A nanobody against an Eikenella immunity protein

The nanobody covered a largely helical surface of an Immunity protein 30 domain-containing protein from Eikenella, where acidic side chains lay among aromatic and aliphatic ones. All structures here were modelled, and the effect of each swap on binding was calculated rather than measured.

Target sequence: MKNVLEYNRILSKYRGDFDNYWYDYLVFNAIEIIDKFNDSEWEFLLNDLKNKKDELWYVAFIDTLSEIENFHNALASCILIFDKSSYEVQVSIIDTMNSILGTKKVTRDIMKKIKYIVVDFAPKSSIDSIVFHSLLSKLDHSK

Starting nanobody: QVQLQESGGGLVQAGGSLRLSCAASGNIANSLFMGWYRQAPGKEREFVAAIIGSVRTRYADSVKGRFTISRDNAKNTVYLQMNSLKPEDTAVYYCASGKYGYWGQGTQVTVSS

A model of the two together, with the target as the first chain:
């Protein structure tokens, strides 16, 4: 649990768009710590994600996920929180999953789960639509 | 190997515009975080703008409304469009990837009054 506590401590320092220290430094420290998680620590984090978190915590969390080694648990986290997330966080999740699927191969079952949770997403801008349809394209090639 | 290459700096009058480019290669070409930072003489490096993934942008307060970051993932290139330039924007501008320790050589931007 040492790494989970340290990870959450780092994420609690995120203050939003104006936080140069986050983008220069803390986000990479957070990634380094979560890449040390053992199975028990991941199990704890995934269970803890069932509880509601602050909006900034979700933004910081999603910022760390596209570059971690355990991309299966990154995707599991995205799947778990998508429906309860705000529009802005949902766009970040879609973008993160699109990035992971651009470089990583996953099972057909995971592809189906992702498609199921995002199927009704309604992008509010042309830019959001571009990233959403890029994700859908990757999910369709798995068929 | 060269992983980040900035271009597009130069001398410009106040109120003018420049577009900076950063070409990424190798292990960092698909990095989630790509950003621009700047360092004026005698000052510490400061954050300017970042793009997270394809759509999420972040800006320092001093440049909001004047600067726009974008990326072309097909070309592995990040851009910084700088409009309404001021003398205080004078600095060496650096491109950085999502992993610390990966920086370009920098490109000089000089804004004359």
């Amino acid at each position: 649990m040492k790494n989970v506590l340290e990870y959450n401590r780092i994420l609690s320092k995120y203050r939003g768009d104006f936080d140069n220290y986050w983008y220069d430094y803390l986000v990479f420290n957070a990634i380094e710590i979560i890449d040390k998680f053992n199975d028990s620590e991941w199990e704890f984090l995934l269970n803890d994600l069932k509880n509601k978190k602050d909006e900034l915590w979700y933004v910081a969390f999603i910022d760390t996920l596209s570059e971690i080694e355990n991309f299966h648990n990154a995707l599991a986290s995205c799947i778990l929180i998508f429906d309860k997330s705000s529009y802005e966080v949902q766009v970040s999740i879609i973008d993160t999953m699109n990035s992971i699927l651009g470089t990583k191969k996953v099972t057909r079952d995971i592809m189906k789960k992702i498609k199921y949770i995002v199927v009704d997403f309604a992008p509010k801008s042309s830019i959001d639509s571009i990233v959403f349809h890029s994700l859908l394209s990757k999910l369709d090639h798995s068929k | 190997q060269v992983q980040l290459q900035e271009s597009g700096g130069g001398l410009v009058q106040a109120g003018g515009s420049l577009r900076l480019s950063c070409a990424a290669s190798g292990n960092i070409a698909n990095s989630l975080f790509m950003g621009w930072y700047r360092q004026a003489p005698g000052k510490e490096r400061e954050f300017v703008a970042a793009i997270i993934g394809s759509v999420r942008t972040r800006y320092a307060d001093s440049v909001k409304g004047r600067f726009t970051i974008s990326r072309d993932n097909a070309k592995n290139t990040v851009y910084l469009q700088m409009n309404s330039l001021k003398p205080e924007d004078t600095a060496v501008y650096y491109c950085a990837s999502g992993k610390y320790g990966y920086w370009g050589q920098g490109t000089q931007v000089t804004v004359s009054s």

Residues are numbered sequentially along each chain, not by an antibody scheme. In the starting model, the binder's CDR1 rested on the target's Tyr23, Asp63 and Glu67, and its CDR2 stretched from the target's Tyr14 to Ile127. The binder's framework Tyr37 hydrogen-bonded to the target's Asp24. Each step was made on the best design so far and compared with it.

Step 1. G53H with S54K lowered predicted affinity. In CDR2, Gly53 had only grazed the target's Asp95, while the backbone of Ser54 hydrogen-bonded to it. Lysine might seem a natural partner for aspartate, but this turn may have lacked room for larger side chains. The variant could not be placed reliably, so its contacts were unknown.

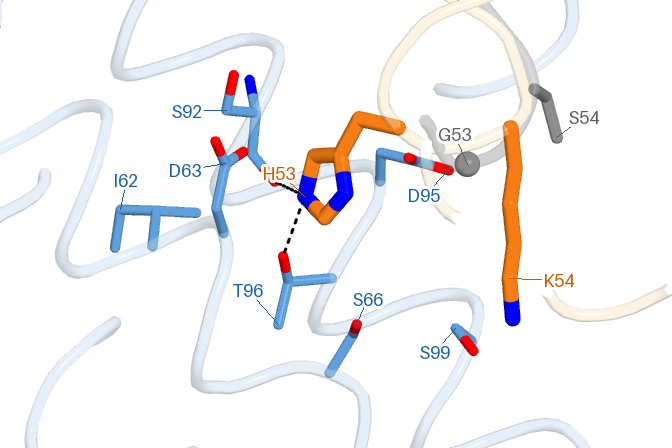
G53H and S54K near the target's Asp63, Ser92 and Asp95, with old side chains gray, new ones orange and target residues blue. Dashes in these pictures mark polar contacts in a single prediction; the discussion ignores those that don't recur across predictions.

Step 2. G53P, V55F and Y59K, all in CDR2, were disfavored by the calculation. Val55 had packed against the target's Ile127 and Val131, and Tyr59 had brushed its Phe18. No dependable pose emerged. Proline could have strained the turn, or phenylalanine crowded valine's site, but the effects could not be separated.

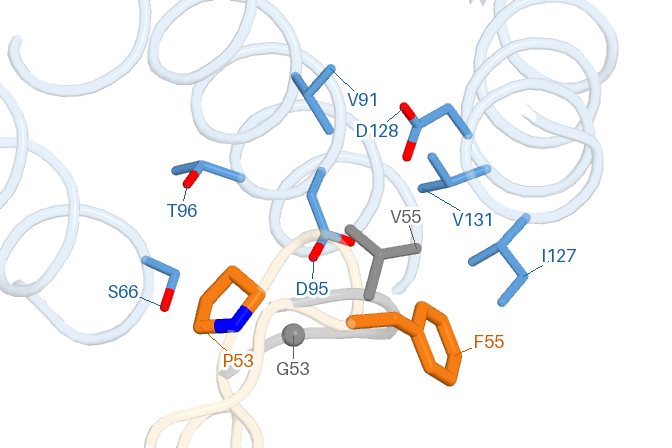
G53P and V55F overlaid on the earlier pose, near the target's Asp95, Ile127 and Val131.

Step 3. S31P with I52L was probably damaging, though this prediction was uncertain. Ser31 in CDR1 had made marginal contact with the target's Glu67, and Ile52 in CDR2 had leaned on its Tyr23. Proline restricts the backbone and leucine branches differently from isoleucine, but without a reliable pose neither could be blamed.

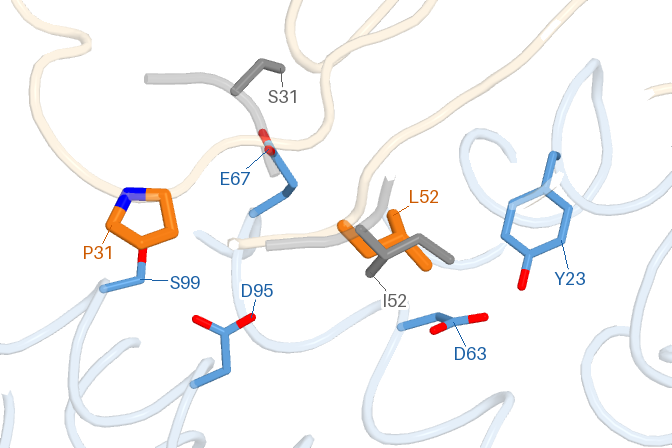
S31P and I52L with the target's Tyr23, Asp63 and Glu67.

Step 4. With G53D and S54N, predicted affinity was lower, and the binder's position was unresolved. Aspartate put a negative charge where glycine had approached the target's Asp95, so repulsion was plausible. Since histidine and proline had also appeared in disfavored variants, the simpler inference was that the turn needed glycine's small size or flexibility.

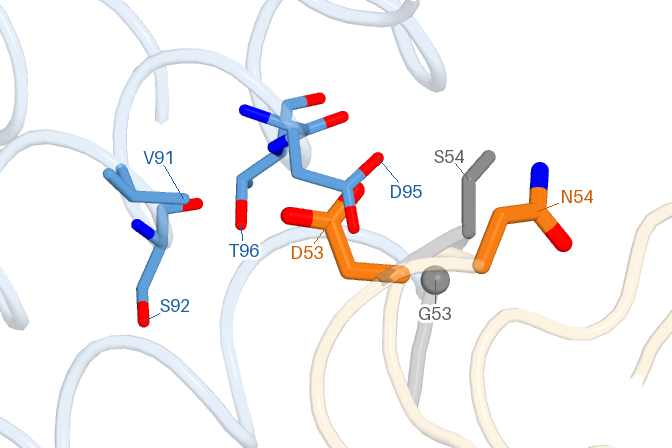
G53D and S54N overlaid on the earlier pose, beside the target's Ser92, Asp95 and Thr96.

Step 5. The calculation disfavored R58Y with G98N and gave no trustworthy pose. Arg58 in CDR2 had hydrogen-bonded to the target's Tyr14 and Tyr23 and lain against Asp17, a setting suited to a long, positive hydrogen-bond donor. Gly98 in CDR3 had scarcely reached the target's Phe28, so losing the arginine seemed the likelier cost.

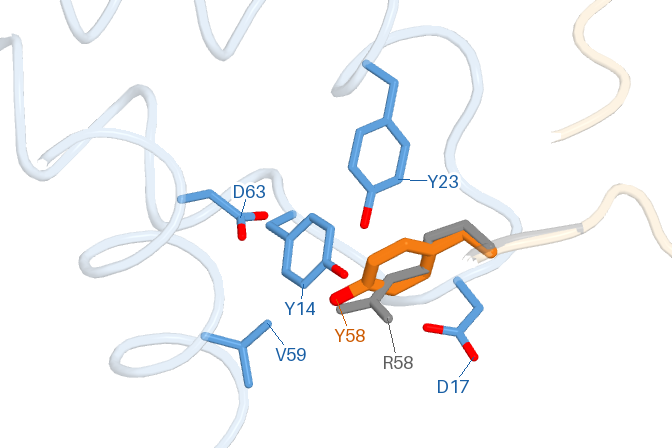
R58Y overlaid on the earlier pose, among the target's Tyr14, Asp17 and Tyr23.

Step 6. L32G with F33G was predicted to be damaging. In CDR1, Leu32 had packed against the target's Asp63 and Glu67, and Phe33 against its Tyr23. Glycines removed both side chains and presumably loosened the loop, and the model found no convincing placement.

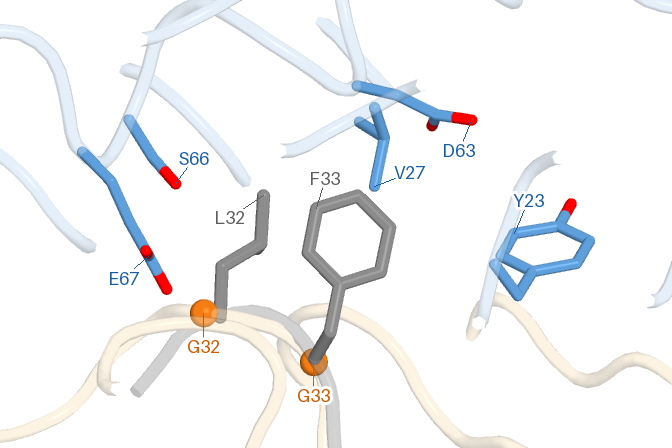
L32G and F33G overlaid on the earlier pose, facing the target's Tyr23, Asp63 and Glu67.

Step 7. L32S with R56Q gave lower predicted affinity and an uncertain pose. Serine offered little of leucine's packing surface. Arg56 in CDR2 had formed a salt bridge with the target's Asp63, and glutamine, though able to hydrogen-bond, could not supply that charge.

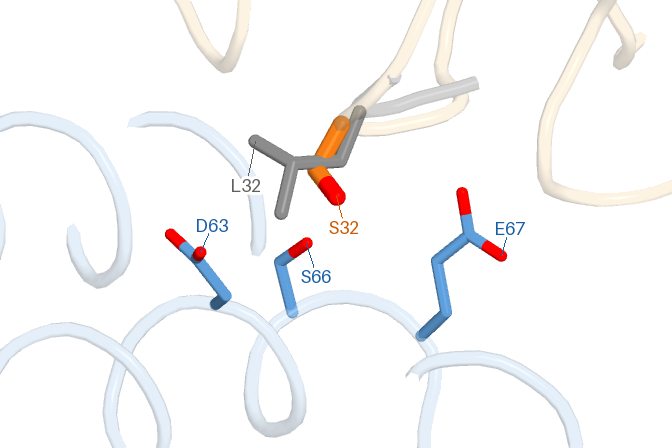
L32S overlaid on the earlier pose, next to the target's Asp63, Ser66 and Glu67.

Step 8. L32K with G98I was disfavored as well. Lysine replaced the leucine beside the target's Asp63 and Glu67, and isoleucine added bulk near its Phe28. With no secure pose, there was no evidence of a new salt bridge. Position 32 may have needed hydrophobic packing despite its acidic neighbors, although either swap could have been responsible.

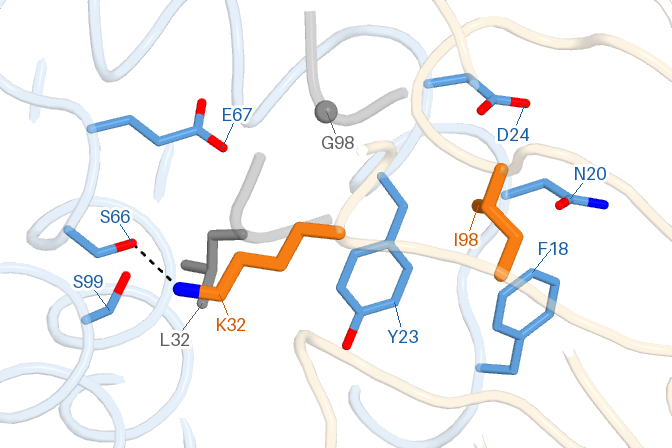
L32K and G98I with the target's Tyr23, Asp24, Ser66 and Glu67.

Step 9. Predicted affinity fell with L32G and F33L, and the complex again could not be modelled with confidence. Unlike step 6, this kept a hydrophobic side chain at the position facing the target's Tyr23. That did not make up for losing both Leu32 and the ring of Phe33.

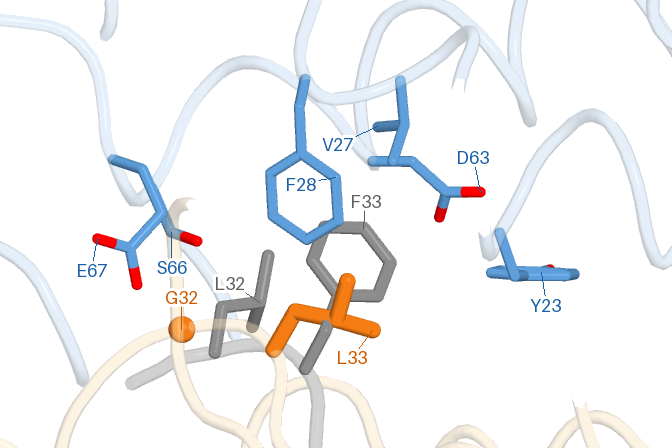
L32G and F33L near the target's Tyr23, Val27 and Glu67.

Step 10. F33A with R56N was predicted to be damaging. Alanine gave up the ring that had met the target's Tyr23, and asparagine was short and neutral where arginine had paired with Asp63. Either loss could have accounted for the result, and no reliable pose was available to distinguish them.

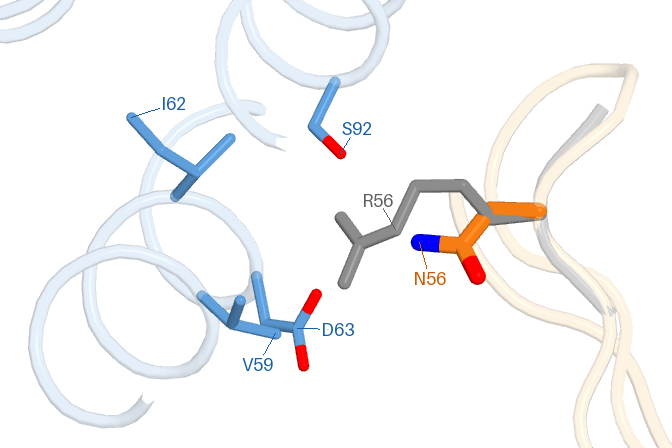
R56N overlaid on the earlier pose, near the target's Val59, Asp63 and Ser92.

Step 11. G98Q with K99R raised predicted affinity, and this became the best design so far. Both CDR3 positions had previously only skimmed the target. Gln98 now packed on the target's Phe28 and hydrogen-bonded to the backbone of Asp24. Arg99 lay against Phe28, Ile31 and Glu67 and formed a salt bridge with Asp35, perhaps because arginine reaches farther than lysine and has a broad, flat tip. Elsewhere, the binder's Leu32 gained contact with the target's Ser99, the backbone of its Phe33 bonded to Glu67, and its Tyr37 bonded to the backbone of Tyr23. The two swaps shared the credit.

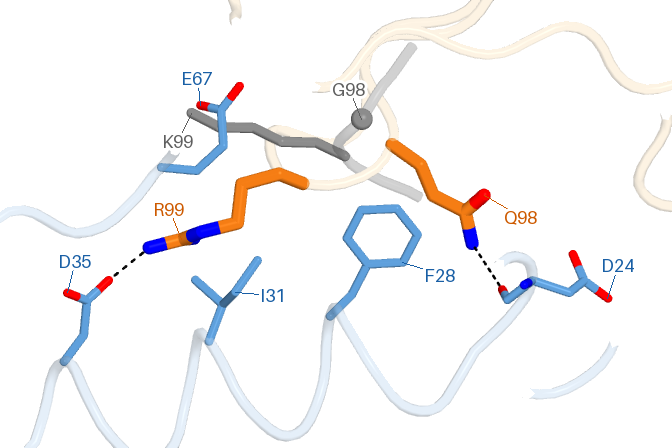
G98Q and K99R with the target's Asp24, Phe28, Ile31 and Asp35.

Step 12. L32I with R56I made predicted affinity far lower and left no credible pose. In the best design so far, Leu32 had packed on the target's Ser66, Glu67 and Ser99. Arg56 had bridged Asp63 and Asp95 while hydrogen-bonding to Ser66 and Thr96. Isoleucine could make none of those polar side-chain interactions, which probably mattered more than the change in branching at position 32.

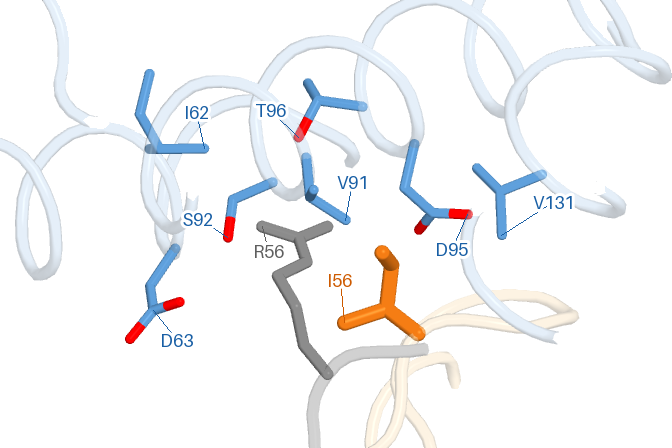
R56I among the target's Asp63, Ser92, Asp95 and Thr96.

Step 13. S31K, L32F and Q98I together gave far higher predicted affinity, and all three were carried forward. Lys31 lost serine's hydrogen bond to the target's Glu67 and hardly touched it. Phe32 kept leucine's backbone hydrogen bond to Glu67 and packed on Glu67 and Ser99. Ile98 gave up glutamine's bond to Asp24 but stayed against Phe28, a suitable partner for a hydrophobic side chain. The binder's Phe33 shifted from the target's Phe28 to Ile31, and its Arg99 also left Phe28. In the framework, Tyr37 gained packing on the target's Phe28 and Glu44 gained a hydrogen bond to Tyr25. These contacts did not readily explain so large a gain, and no swap was isolated. Isoleucine's presence here did suggest that L32K had been the liability in step 8, though the background differed.

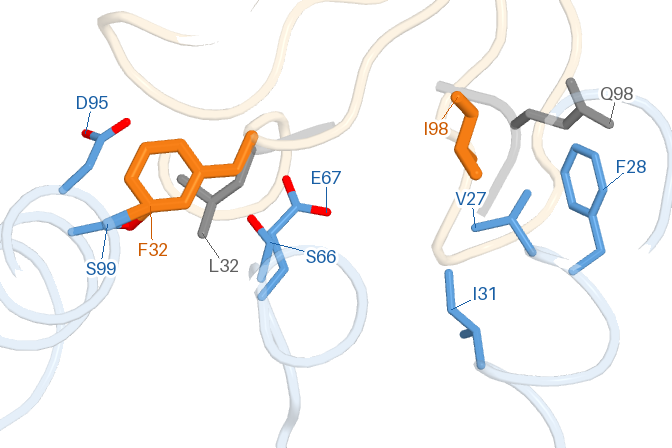
L32F and Q98I with the target's Phe28, Glu67 and Ser99.

Step 14. The calculation strongly disfavored R56Y, R58F and R99N, and could not settle on a pose. Arg56 had formed salt bridges with the target's Asp63 and Asp95, and Arg58 with Asp17 and Asp63. Arg99 had paired with Asp35 and hydrogen-bonded to the backbone of Thr64 and Ser66. The neutral replacements plausibly removed much of the charge complementarity with this acidic surface.

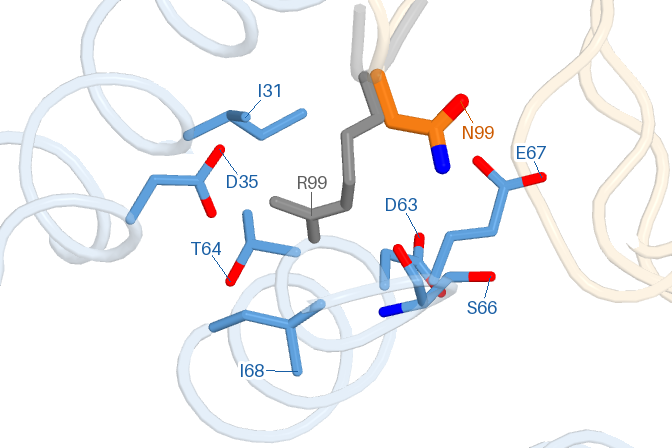
R99N overlaid on the earlier pose, near the target's Asp35, Thr64 and Ser66.

Step 15. V55T with I98S was predicted to be highly damaging. Val55 had packed against the target's Asp95, Ile127 and Val131, and Ile98 against its Phe28. Both swaps put hydroxyl groups at largely nonpolar contacts, and serine also removed bulk. That was a possible cause, but the pose was too uncertain to confirm it.

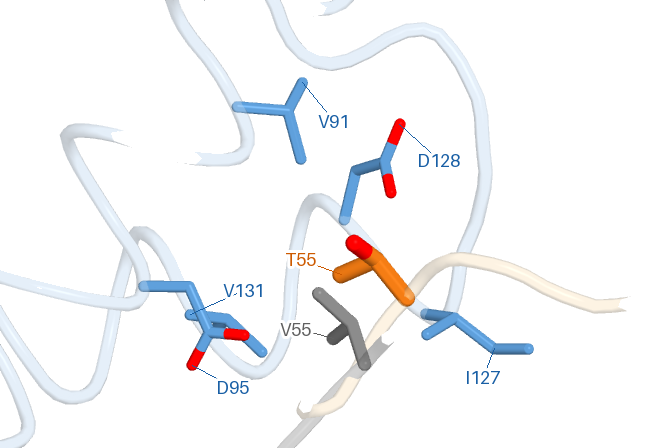
V55T beside the target's Asp95, Ile127 and Val131.

Step 16. With G53E and V55L, predicted affinity was far lower and the binding geometry unresolved. Glutamate brought bulk and negative charge to the turn beside the target's Asp95. Leucine stayed hydrophobic but was longer than valine, and may have fitted poorly against Ile127 and Val131.

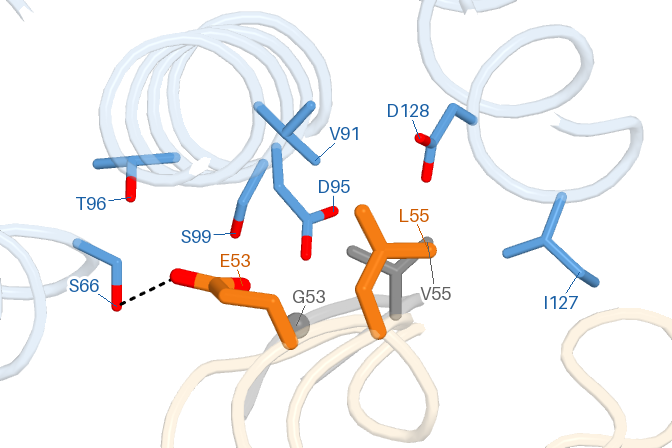
G53E and V55L near the target's Asp95, Ile127 and Asp128.

Step 17. V55A with Y59F was predicted to be advantageous, and both swaps were kept. Ala55 retained contact with the target's Ile127 but gave up valine's contacts with Asp95 and Val131. Tyr59 had only grazed the target's Asp17, whereas Phe59 used its backbone to hydrogen-bond to Asp17 and to the backbone of Phe18. The binder's Phe32 gained packing on Ser66 and Asp95. Its Phe33 returned to Tyr23, losing contact with Ile31 and the backbone bond to Glu67. Because the new bonds at position 59 came from the main chain, CDR2 may have settled slightly differently, through either swap or both.

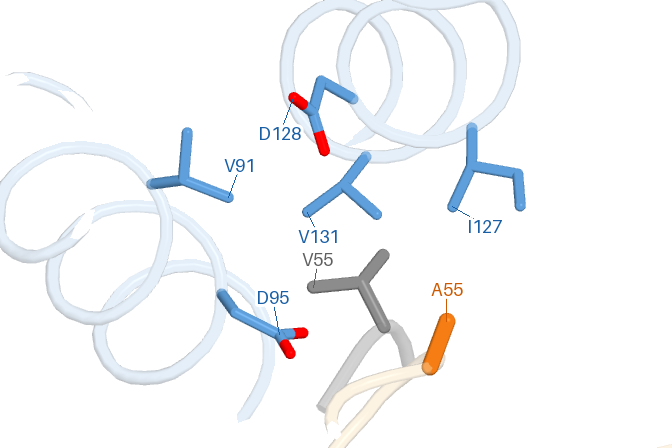
V55A with the target's Asp95, Ile127 and Val131.

The best design overall carried S31K, L32F, V55A, Y59F, G98I and K99R. Its predicted affinity was far higher than that of the starting nanobody, and its interface was modelled with moderate confidence.

Final nanobody: QVQLQESGGGLVQAGGSLRLSCAASGNIANKFFMGWYRQAPGKEREFVAAIIGSARTRFADSVKGRFTISRDNAKNTVYLQMNSLKPEDTAVYYCASIRYGYWGQGTQVTVSS

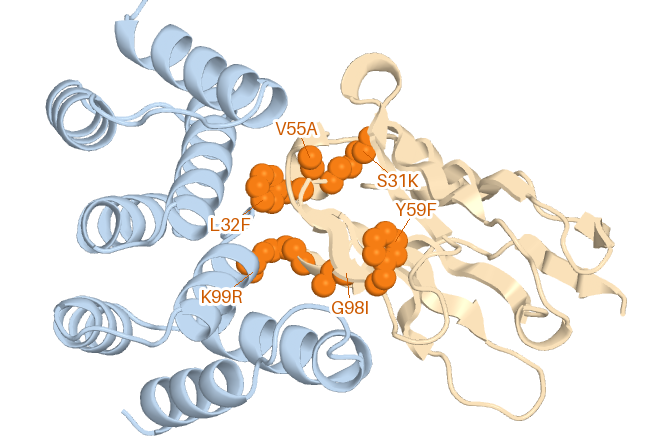
The whole final complex, with the target pale blue, the binder pale orange and side chains that differ from the start as orange spheres.

Every step combined swaps, so the preferences at single positions remained inferences. The predictions favored long, positive side chains reaching the target's aspartates: the binder's Arg56 at Asp63 and Asp95, Arg99 at Asp35, and Arg58 beside Asp17, where it also bonded to Tyr14 and Tyr23. They favored hydrophobic packing alongside these, with the binder's Phe32 over Ser66, Glu67 and Ser99, its Phe33 on Tyr23 and Val27, and its Ile98 on Val27 and Phe28. The framework's Tyr37, Phe47 and Trp103, which were never varied, added aromatic cover over the target's Tyr23 and Phe28.

In CDR2, the predictions favored a compact turn, with Gly53 and Ser54 beside the target's Asp95 and a small nonpolar residue at 55 against Ile127, followed by Phe59 with its backbone at Asp17 and Phe18. The changes they suggested avoiding were neutral replacements for the arginines, small or charged residues at 32, loss of the ring at 33, serine at 98, and added bulk or negative charge in the CDR2 turn.